# Side-chain replacements in a nanobody designed against L-rhamnose mutarotase

The starting design is a 120-residue nanobody (VHH) modelled against a bacterial L-rhamnose mutarotase, with all three of its CDR loops on the target.

Target sequence: MLRKAFVMQVYPDCHETYQQRHSPVWPELEQTLKAHGAHHYSIYLDEQRSLLFACVEIESEERWEAIAQTEICQRWWASMRELMPSNADNSPVSQPLKPVFYLE

Starting design: QVQLQESGGGLVQPGGSLRLSCAASGSIRGIFEMGWYRQAPGKQREQVATILLDVFTDYADSVKGRFTISRDNAKNTVYLQMNSLKPEDTAVYYCNAKYNDYRGDRYDSWGQGTQVTVSS

A model of the two together, with the target as the first chain:
Amino acid sequence: MLRKAFVMQVYPDCHETYQQRHSPVWPELEQTLKAHGAHHYSIYLDEQRSLLFACVEIESEERWEAIAQTEICQRWWASMRELMPSNADNSPVSQPLKPVFYLE
Amino acid sequence: QVQLQESGGGLVQPGGSLRLSCAASGSIRGIFEMGWYRQAPGKQREQVATILLDVFTDYADSVKGRFTISRDNAKNTVYLQMNSLKPEDTAVYYCNAKYNDYRGDRYDSWGQGTQVTVSS
Repeated sequence: MLRKAFVMQVYPDCHETYQQRHSPVWPELEQTLKAHGAHHYSIYLDEQRSLLFACVEIESEERWEAIAQTEICQRWWASMRELMPSNADNSPVSQPLKPVFYLE
Repeated sequence: QVQLQESGGGLVQPGGSLRLSCAASGSIRGIFEMGWYRQAPGKQREQVATILLDVFTDYADSVKGRFTISRDNAKNTVYLQMNSLKPEDTAVYYCNAKYNDYRGDRYDSWGQGTQVTVSS
């Protein structure tokens, strides 16, 4: 298992909408994430700075990266792009974080 | 659309300091990265410093430890503090903003540039 963490941002006026759309995420998206080996995927919001801190455990980089090619992920990104800074392919603008500690 | 206005350029001796400012206006809600680029005569425009998501900075190797980028979100302004200036820092400095519009489409905006000249 590999552990990834990264930071994204949500617009200040979109905090509630962002949370509502993850309560729950679309069932097909959840299934796709699990089928591609994603586990313990959590996202925390710093409300003051509008920053989203995400953590996920993945079985492999290749399977994780393949999620971006799925039709369901592309639809999800398109539905979310108006709430948050997004790249040209609609994926969230993000910054990877360096792992420094983990305790099972 | 985002408009950018730079200020703070000028003539300075080697070893001196300048502080550049870039104020953003217009459709500023979607700005996710701002930064400074520079272009010397006969050379390509190059990245100097950027700040992503208001907190993640990146610097060209040639300016690390001498230049500092910061952002004042309340004023939608980015600053470049340039210390220990060298003749090779002479260039036109351009502010850049990367942003999404209301529909989520991605855009770049550039300022008109401000001249920085370092000479004895």

Numbering runs sequentially along each chain and follows no antibody scheme. In CDR1, Arg29 lies against the target's Tyr11 and forms a salt bridge with Asp13, while Phe32 rests on Pro85 and Val93. In CDR2, Leu52, Leu53 and Phe56 cover a strand surface made of the target's Val7, Met8, Gln9, Val93 and Gln95. In CDR3, Asn100, Arg103, Asp105 and Arg106 engage the target's Tyr11, helical Arg81 and loop residues Ser86 and Asn87.

All structures and outcomes here are computed predictions, and none has been checked by experiment. Each round makes one replacement in the parent, the best design so far, and compares the two.

## Round 1: arginine in place of Phe32

The binder's Phe32 rests its ring on the target's Pro85 and Val93. Arginine here is predicted to be strongly deleterious, and the variant has no reliable placement on the target. A flexible, charged side chain is probably a poor partner for this nonpolar patch.

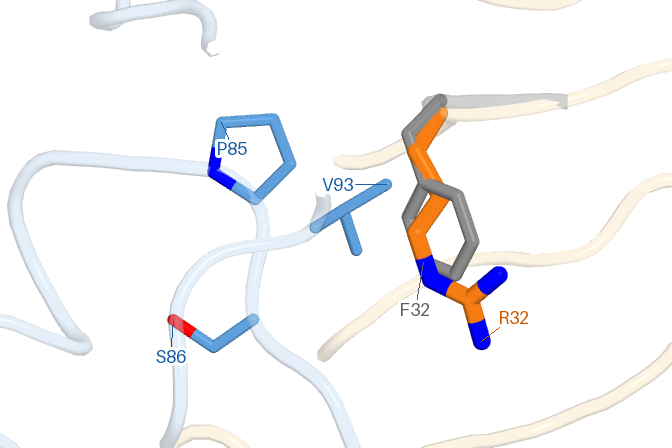
Arginine in place of Phe32, overlaid on the parent's pose by Pro85, Ser86 and Val93, with the old side chain gray, the new one orange and target residues blue. Dashes in these pictures mark polar contacts in a single prediction; the text counts only contacts that most of the models share.

## Round 2: valine in place of Leu53

Leu53 in CDR2 lies across the target's Met8, Gln9 and Val93. The valine variant scores far below the parent, and its position on the target becomes uncertain. Valine is also hydrophobic, but it is shorter and branches near the backbone, so it may not reach across the same surface.

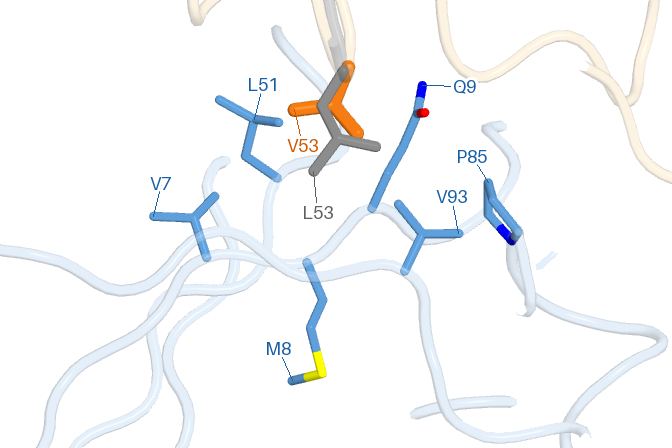
Valine in place of Leu53, with the target's Val7, Met8, Gln9, Leu51, Pro85 and Val93.

## Round 3: serine in place of Asn100

Asn100 hydrogen-bonds to the target's Tyr11 and to the backbone of Ser86. Serine is expected to hurt badly, and no dependable complex emerges. Its short hydroxyl side chain probably cannot link two target loops as the amide does.

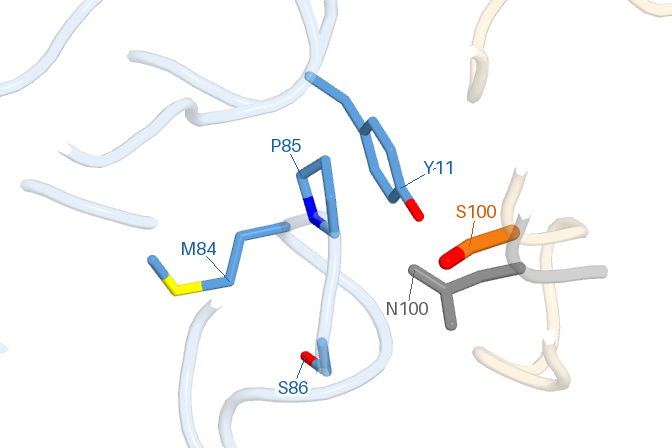
Serine in place of Asn100, with the target's Tyr11, Met84, Pro85 and Ser86.

## Round 4: glutamate in place of Gly104

Gly104 in CDR3 only grazes the target's Arg81. Glutamate scores far below it and leaves the binding mode unresolved. Although an acid might seem suited to a nearby arginine, the loop may need a backbone shape or close approach that glycine allows.

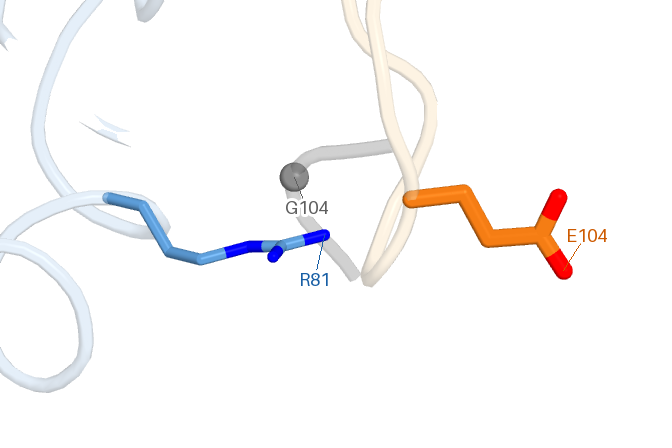
Glutamate in place of Gly104, overlaid on the parent's pose near the target's Arg81.

## Round 5: lysine in place of Asn100

This replacement puts a long, charged side chain where Asn100 bonds to the target's Tyr11 and Ser86. The predicted effect is strongly deleterious, again with no trustworthy pose. Lysine can donate hydrogen bonds, but probably lacks the geometry of the compact amide.

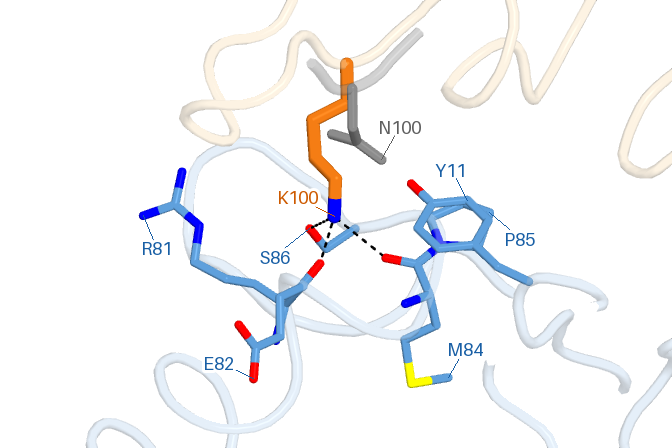
Lysine in place of Asn100, with the target's Tyr11, Arg81, Glu82, Met84, Pro85 and Ser86.

## Round 6: asparagine in place of Asp54

Asp54 in CDR2 has only marginal contact with the target's Gln9. Asparagine is predicted to be beneficial, and this variant becomes the parent. The contact stays marginal and does not explain the gain. One possibility is that a neutral side chain is easier to accommodate beside the largely hydrophobic CDR2 interface.

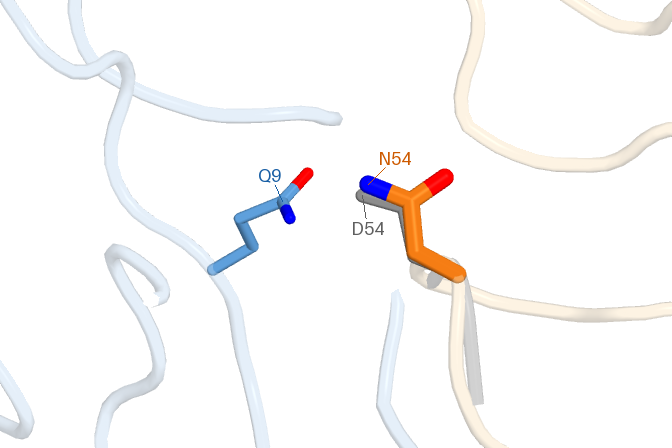
Asparagine in place of Asp54, with the target's Gln9.

## Round 7: glycine in place of Tyr107

Tyr107 in CDR3 makes no persistent contact with the target. Glycine is expected to hurt severely, and the nanobody cannot be placed with confidence. Direct contacts offer no explanation, but the ring may support the loop's fold, which glycine would loosen.

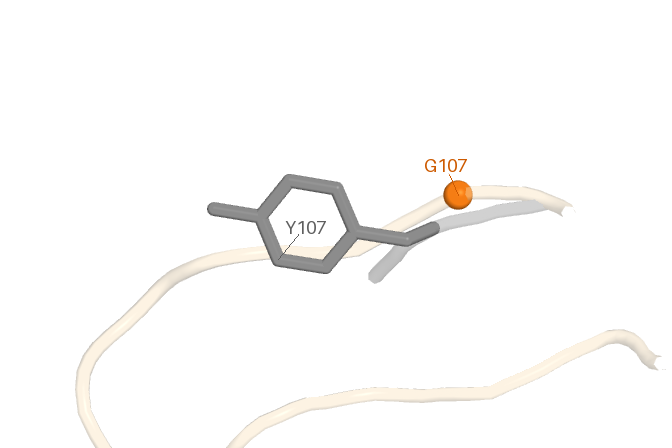
Glycine in place of Tyr107, with no target residue close enough to be drawn.

## Round 8: lysine in place of Tyr102

Tyr102, also in CDR3, has no lasting contact with the target. The lysine variant scores above the parent and is carried forward, together with Asn54. Lys102 brushes the target's Glu82, and the binder's Asn100 now nestles against Ser86. Attraction to the glutamate may contribute, although no salt bridge appears.

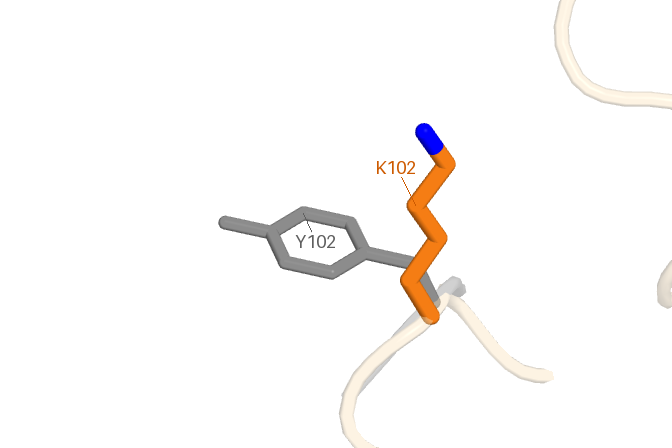
Lysine in place of Tyr102, with no target residue close enough to be drawn.

## Round 9: leucine in place of Phe32

Leucine substitutes an aliphatic group for the ring that covers the target's Pro85 and Val93. It scores far below the parent. Leu32 still touches both residues, and Asn100 regains a hydrogen bond to Tyr11 that the current parent lacks. However, Leu53 loses the target's Gln9, Asn100 loses its packing against Ser86, and Arg103 loses its backbone hydrogen bond to Arg81. Taken with arginine, this suggests that the ring's size and shape help seat the neighboring loops.

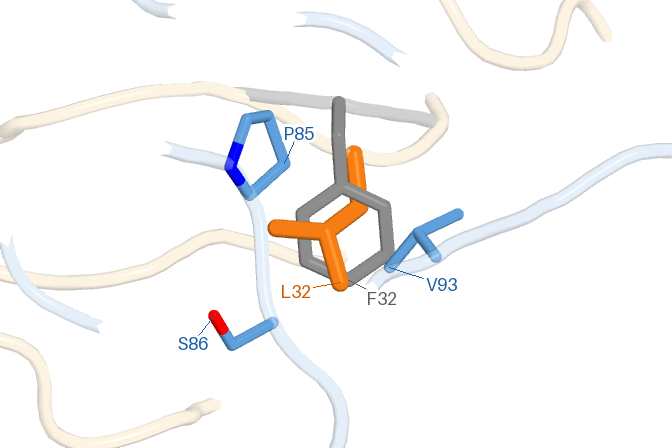
Leucine in place of Phe32, with the target's Pro85, Ser86 and Val93.

## Round 10: isoleucine in place of Phe56

In the current parent, Phe56 of CDR2 covers the target's Val7, Gln95 and Leu97. Isoleucine is predicted to be highly deleterious and yields no well-defined complex. The broad ring probably spans a surface that a smaller side chain cannot.

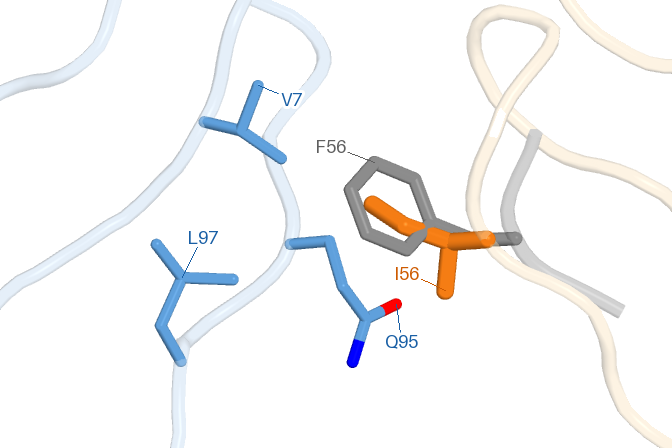
Isoleucine in place of Phe56, with the target's Val7, Gln95 and Leu97.

## Round 11: glycine in place of Asp105

The binder's Asp105 forms a salt bridge with the target's Arg81. Glycine is expected to hurt, though less than the earlier deleterious replacements. Gly105 keeps no regular target contact, while Asn100 recovers its bond to Tyr11 but no longer presses against Ser86. The missing charge pair is the likeliest cause.

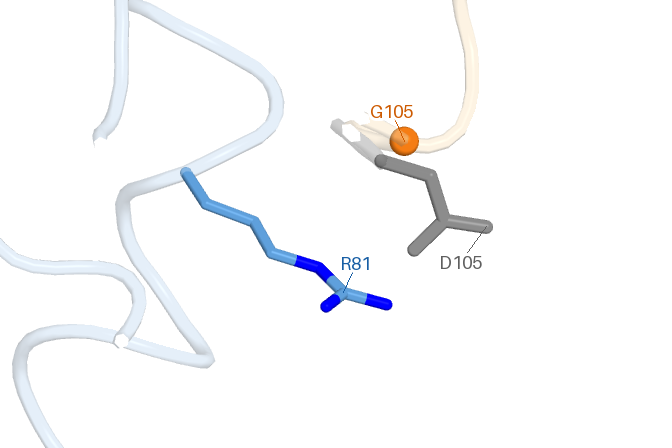
Glycine in place of Asp105, with the target's Arg81.

## Round 12: histidine in place of Gly30

Gly30 in CDR1 lightly touches the target's Tyr11. With histidine, the design scores below the parent. His30 does lie against Tyr11, but Asn100 loses its packing on Ser86. The added bulk may shift the binder enough to cost more than the new contact provides.

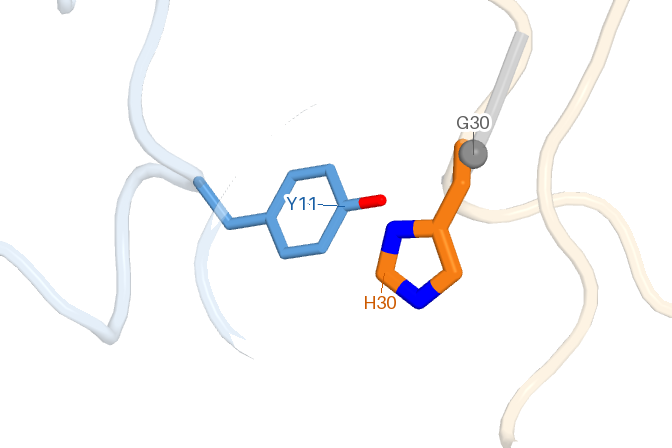
Histidine in place of Gly30, with the target's Tyr11.

## Round 13: methionine in place of Arg106

Arg106 now only skims the target's Ser86, Asn87 and Ala88. Methionine is expected to help, and the variant becomes the parent, retaining Asn54 and Lys102. Met106 settles against Asn87 and Ala88, and the hydrogen bond from Asn100 to Tyr11 returns. A flexible, nonpolar side chain can probably lie close to this loop without the cost of stripping water from a charge.

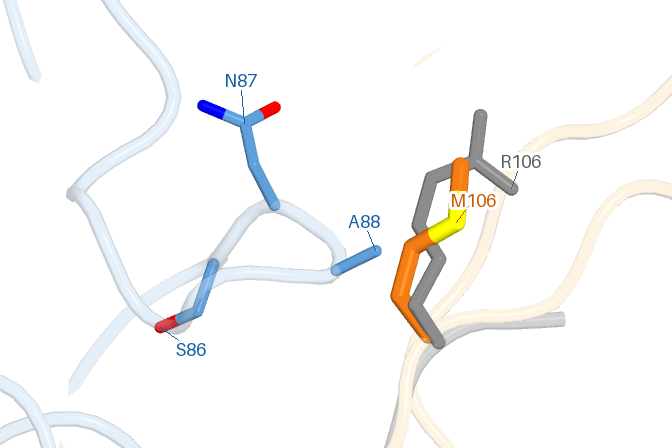
Methionine in place of Arg106, with the target's Ser86, Asn87 and Ala88.

## Round 14: phenylalanine in place of Tyr99

Tyr99 in CDR3 does not consistently touch the target. Phenylalanine is predicted to be neutral, so the parent keeps tyrosine. Phe99 likewise stays off the target, and the hydroxyl appears to matter little.

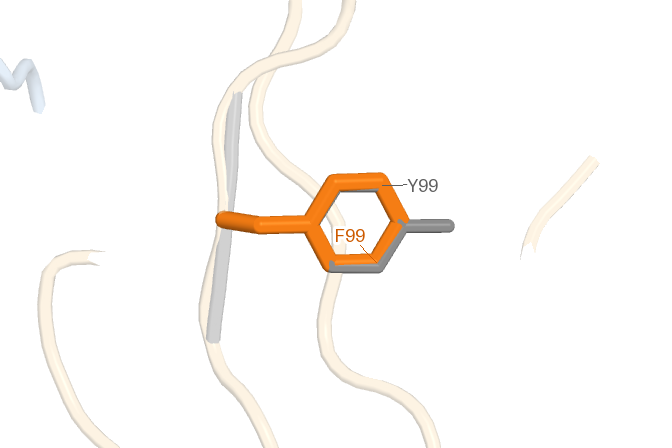
Phenylalanine in place of Tyr99, with no target residue close enough to be drawn.

## Round 15: aspartate in place of Met106

Met106 lies along the target's Asn87 and Ala88. Aspartate scores far below it. Asp106 touches Ala88 and hydrogen-bonds to its backbone, but the bond from Asn100 to Tyr11 and the salt bridge from Asp105 to Arg81 both disappear. Adjacent acids may repel each other and rearrange CDR3. Methionine thus outscores side chains of either charge here.

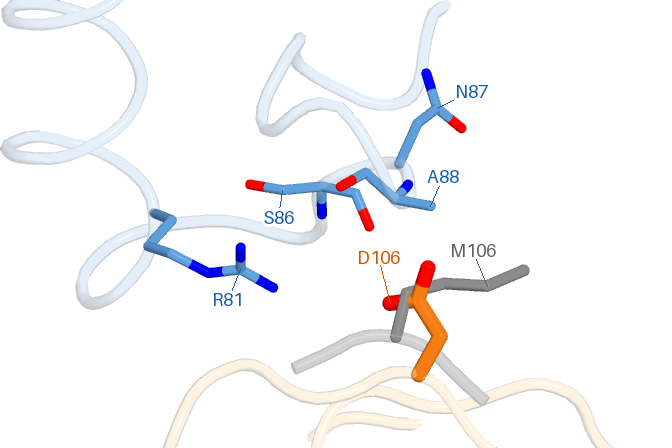
Aspartate in place of Met106, with the target's Arg81, Ser86, Asn87 and Ala88.

## Round 16: proline in place of Leu53

Leu53 now reaches the target's Pro85 as well as Met8, Gln9 and Val93. Proline is expected to do substantial harm, and no credible pose is found. Like valine, it lacks leucine's reach, and it may also distort the CDR2 backbone.

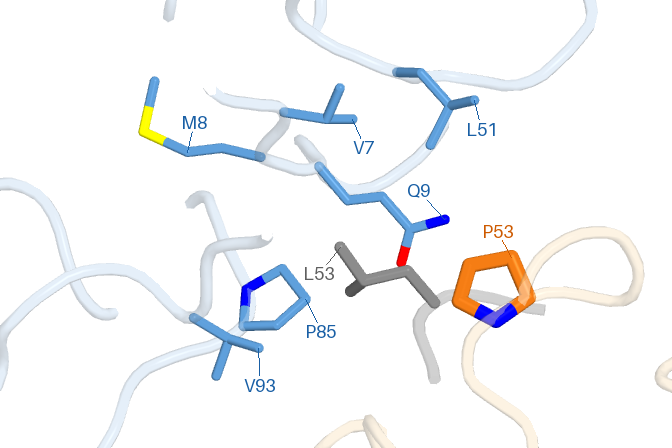
Proline in place of Leu53, overlaid on the parent's pose by the target's Val7, Met8, Gln9, Leu51, Pro85 and Val93.

## Round 17: asparagine in place of Phe56

Phe56 sits on the target's Val7 and Gln95. Asparagine is predicted to be strongly deleterious. Asn56 touches and hydrogen-bonds to Gln95 but gives up Val7. Elsewhere, Leu53 trades the target's Gln9 for Ser94, Asn100 picks up Pro85, and Met106 loses Ala88. As with isoleucine, the loss of the ring's broad coverage is the likely cause, and a polar bond does not make up for it.

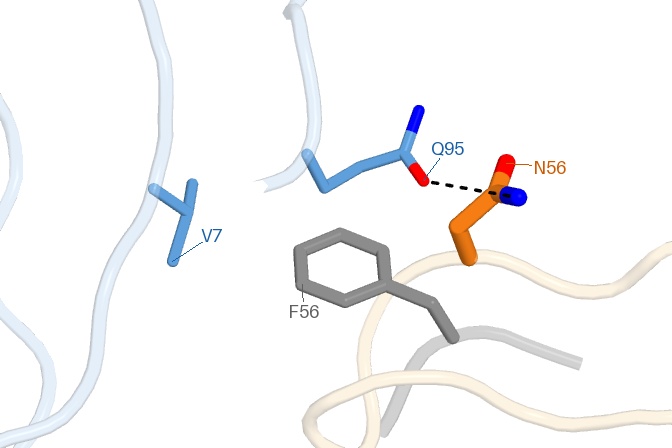
Asparagine in place of Phe56, with the target's Val7 and Gln95.

## Round 18: valine in place of Asn100

Asn100 links the target's Tyr11 and the backbone of Ser86 through hydrogen bonds. The valine variant scores far below the parent and has no settled position on the target. Valine's side chain cannot hydrogen-bond, and with serine and lysine this points to a need for the amide's particular length and polarity.

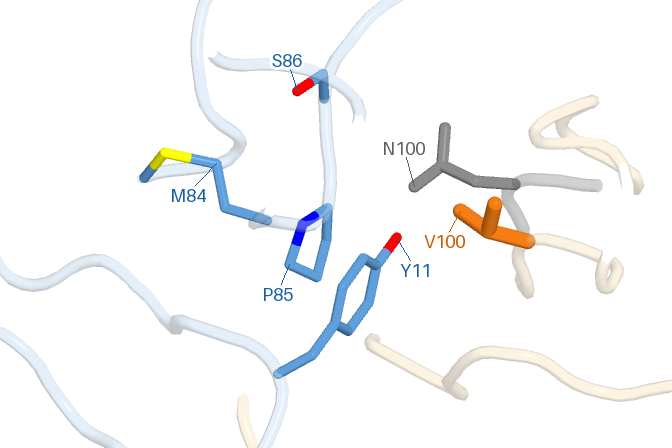
Valine in place of Asn100, with the target's Tyr11, Met84, Pro85 and Ser86.

## The final design and what the target favors

The best design is the variant from round 13, with asparagine in place of Asp54, lysine in place of Tyr102 and methionine in place of Arg106. It scores far above the starting design, and its interface is predicted with confidence.

Final design: QVQLQESGGGLVQPGGSLRLSCAASGSIRGIFEMGWYRQAPGKQREQVATILLNVFTDYADSVKGRFTISRDNAKNTVYLQMNSLKPEDTAVYYCNAKYNDKRGDMYDSWGQGTQVTVSS

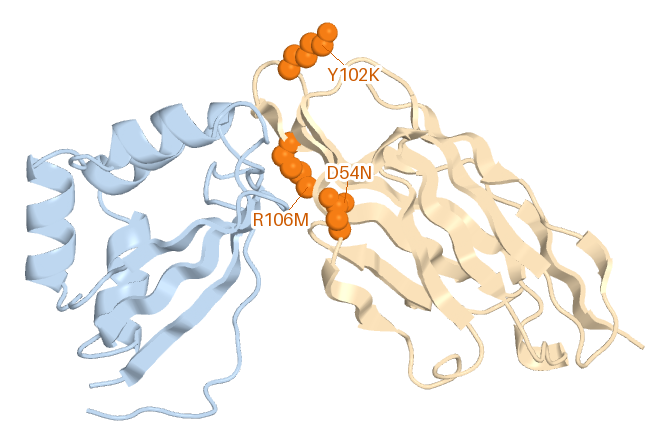
The whole final complex, with the target pale blue, the binder pale orange and the side chains that differ from the start as orange spheres.

The predictions favor a hydrophobic core of specific shape. On the binder, this means an aromatic ring at position 32 over the target's Pro85 and Val93, leucine at 53 across Met8, Gln9, Pro85 and Val93, and another ring at 56 over Val7 and Gln95. Smaller hydrophobic side chains score far lower at all three positions.

Around that core, they favor asparagine at 100 to link the target's Tyr11 and Ser86, and an acid at 105 to pair with Arg81. The binder's Arg29 pairs with Asp13 and Arg103 makes a backbone hydrogen bond with Arg81, although neither position is varied. The gains come where the parent's contact is slight or absent: a neutral amide at 54, lysine at 102 near the target's Glu82, and methionine at 106 against Asn87 and Ala88.

The predictions disfavor charge at 32 or 106, histidine or glutamate at the glycine positions 30 and 104 respectively, and removal of the Tyr107 ring, even though it stays off the target. They also argue against gaining a local contact at the expense of established ones elsewhere in the interface.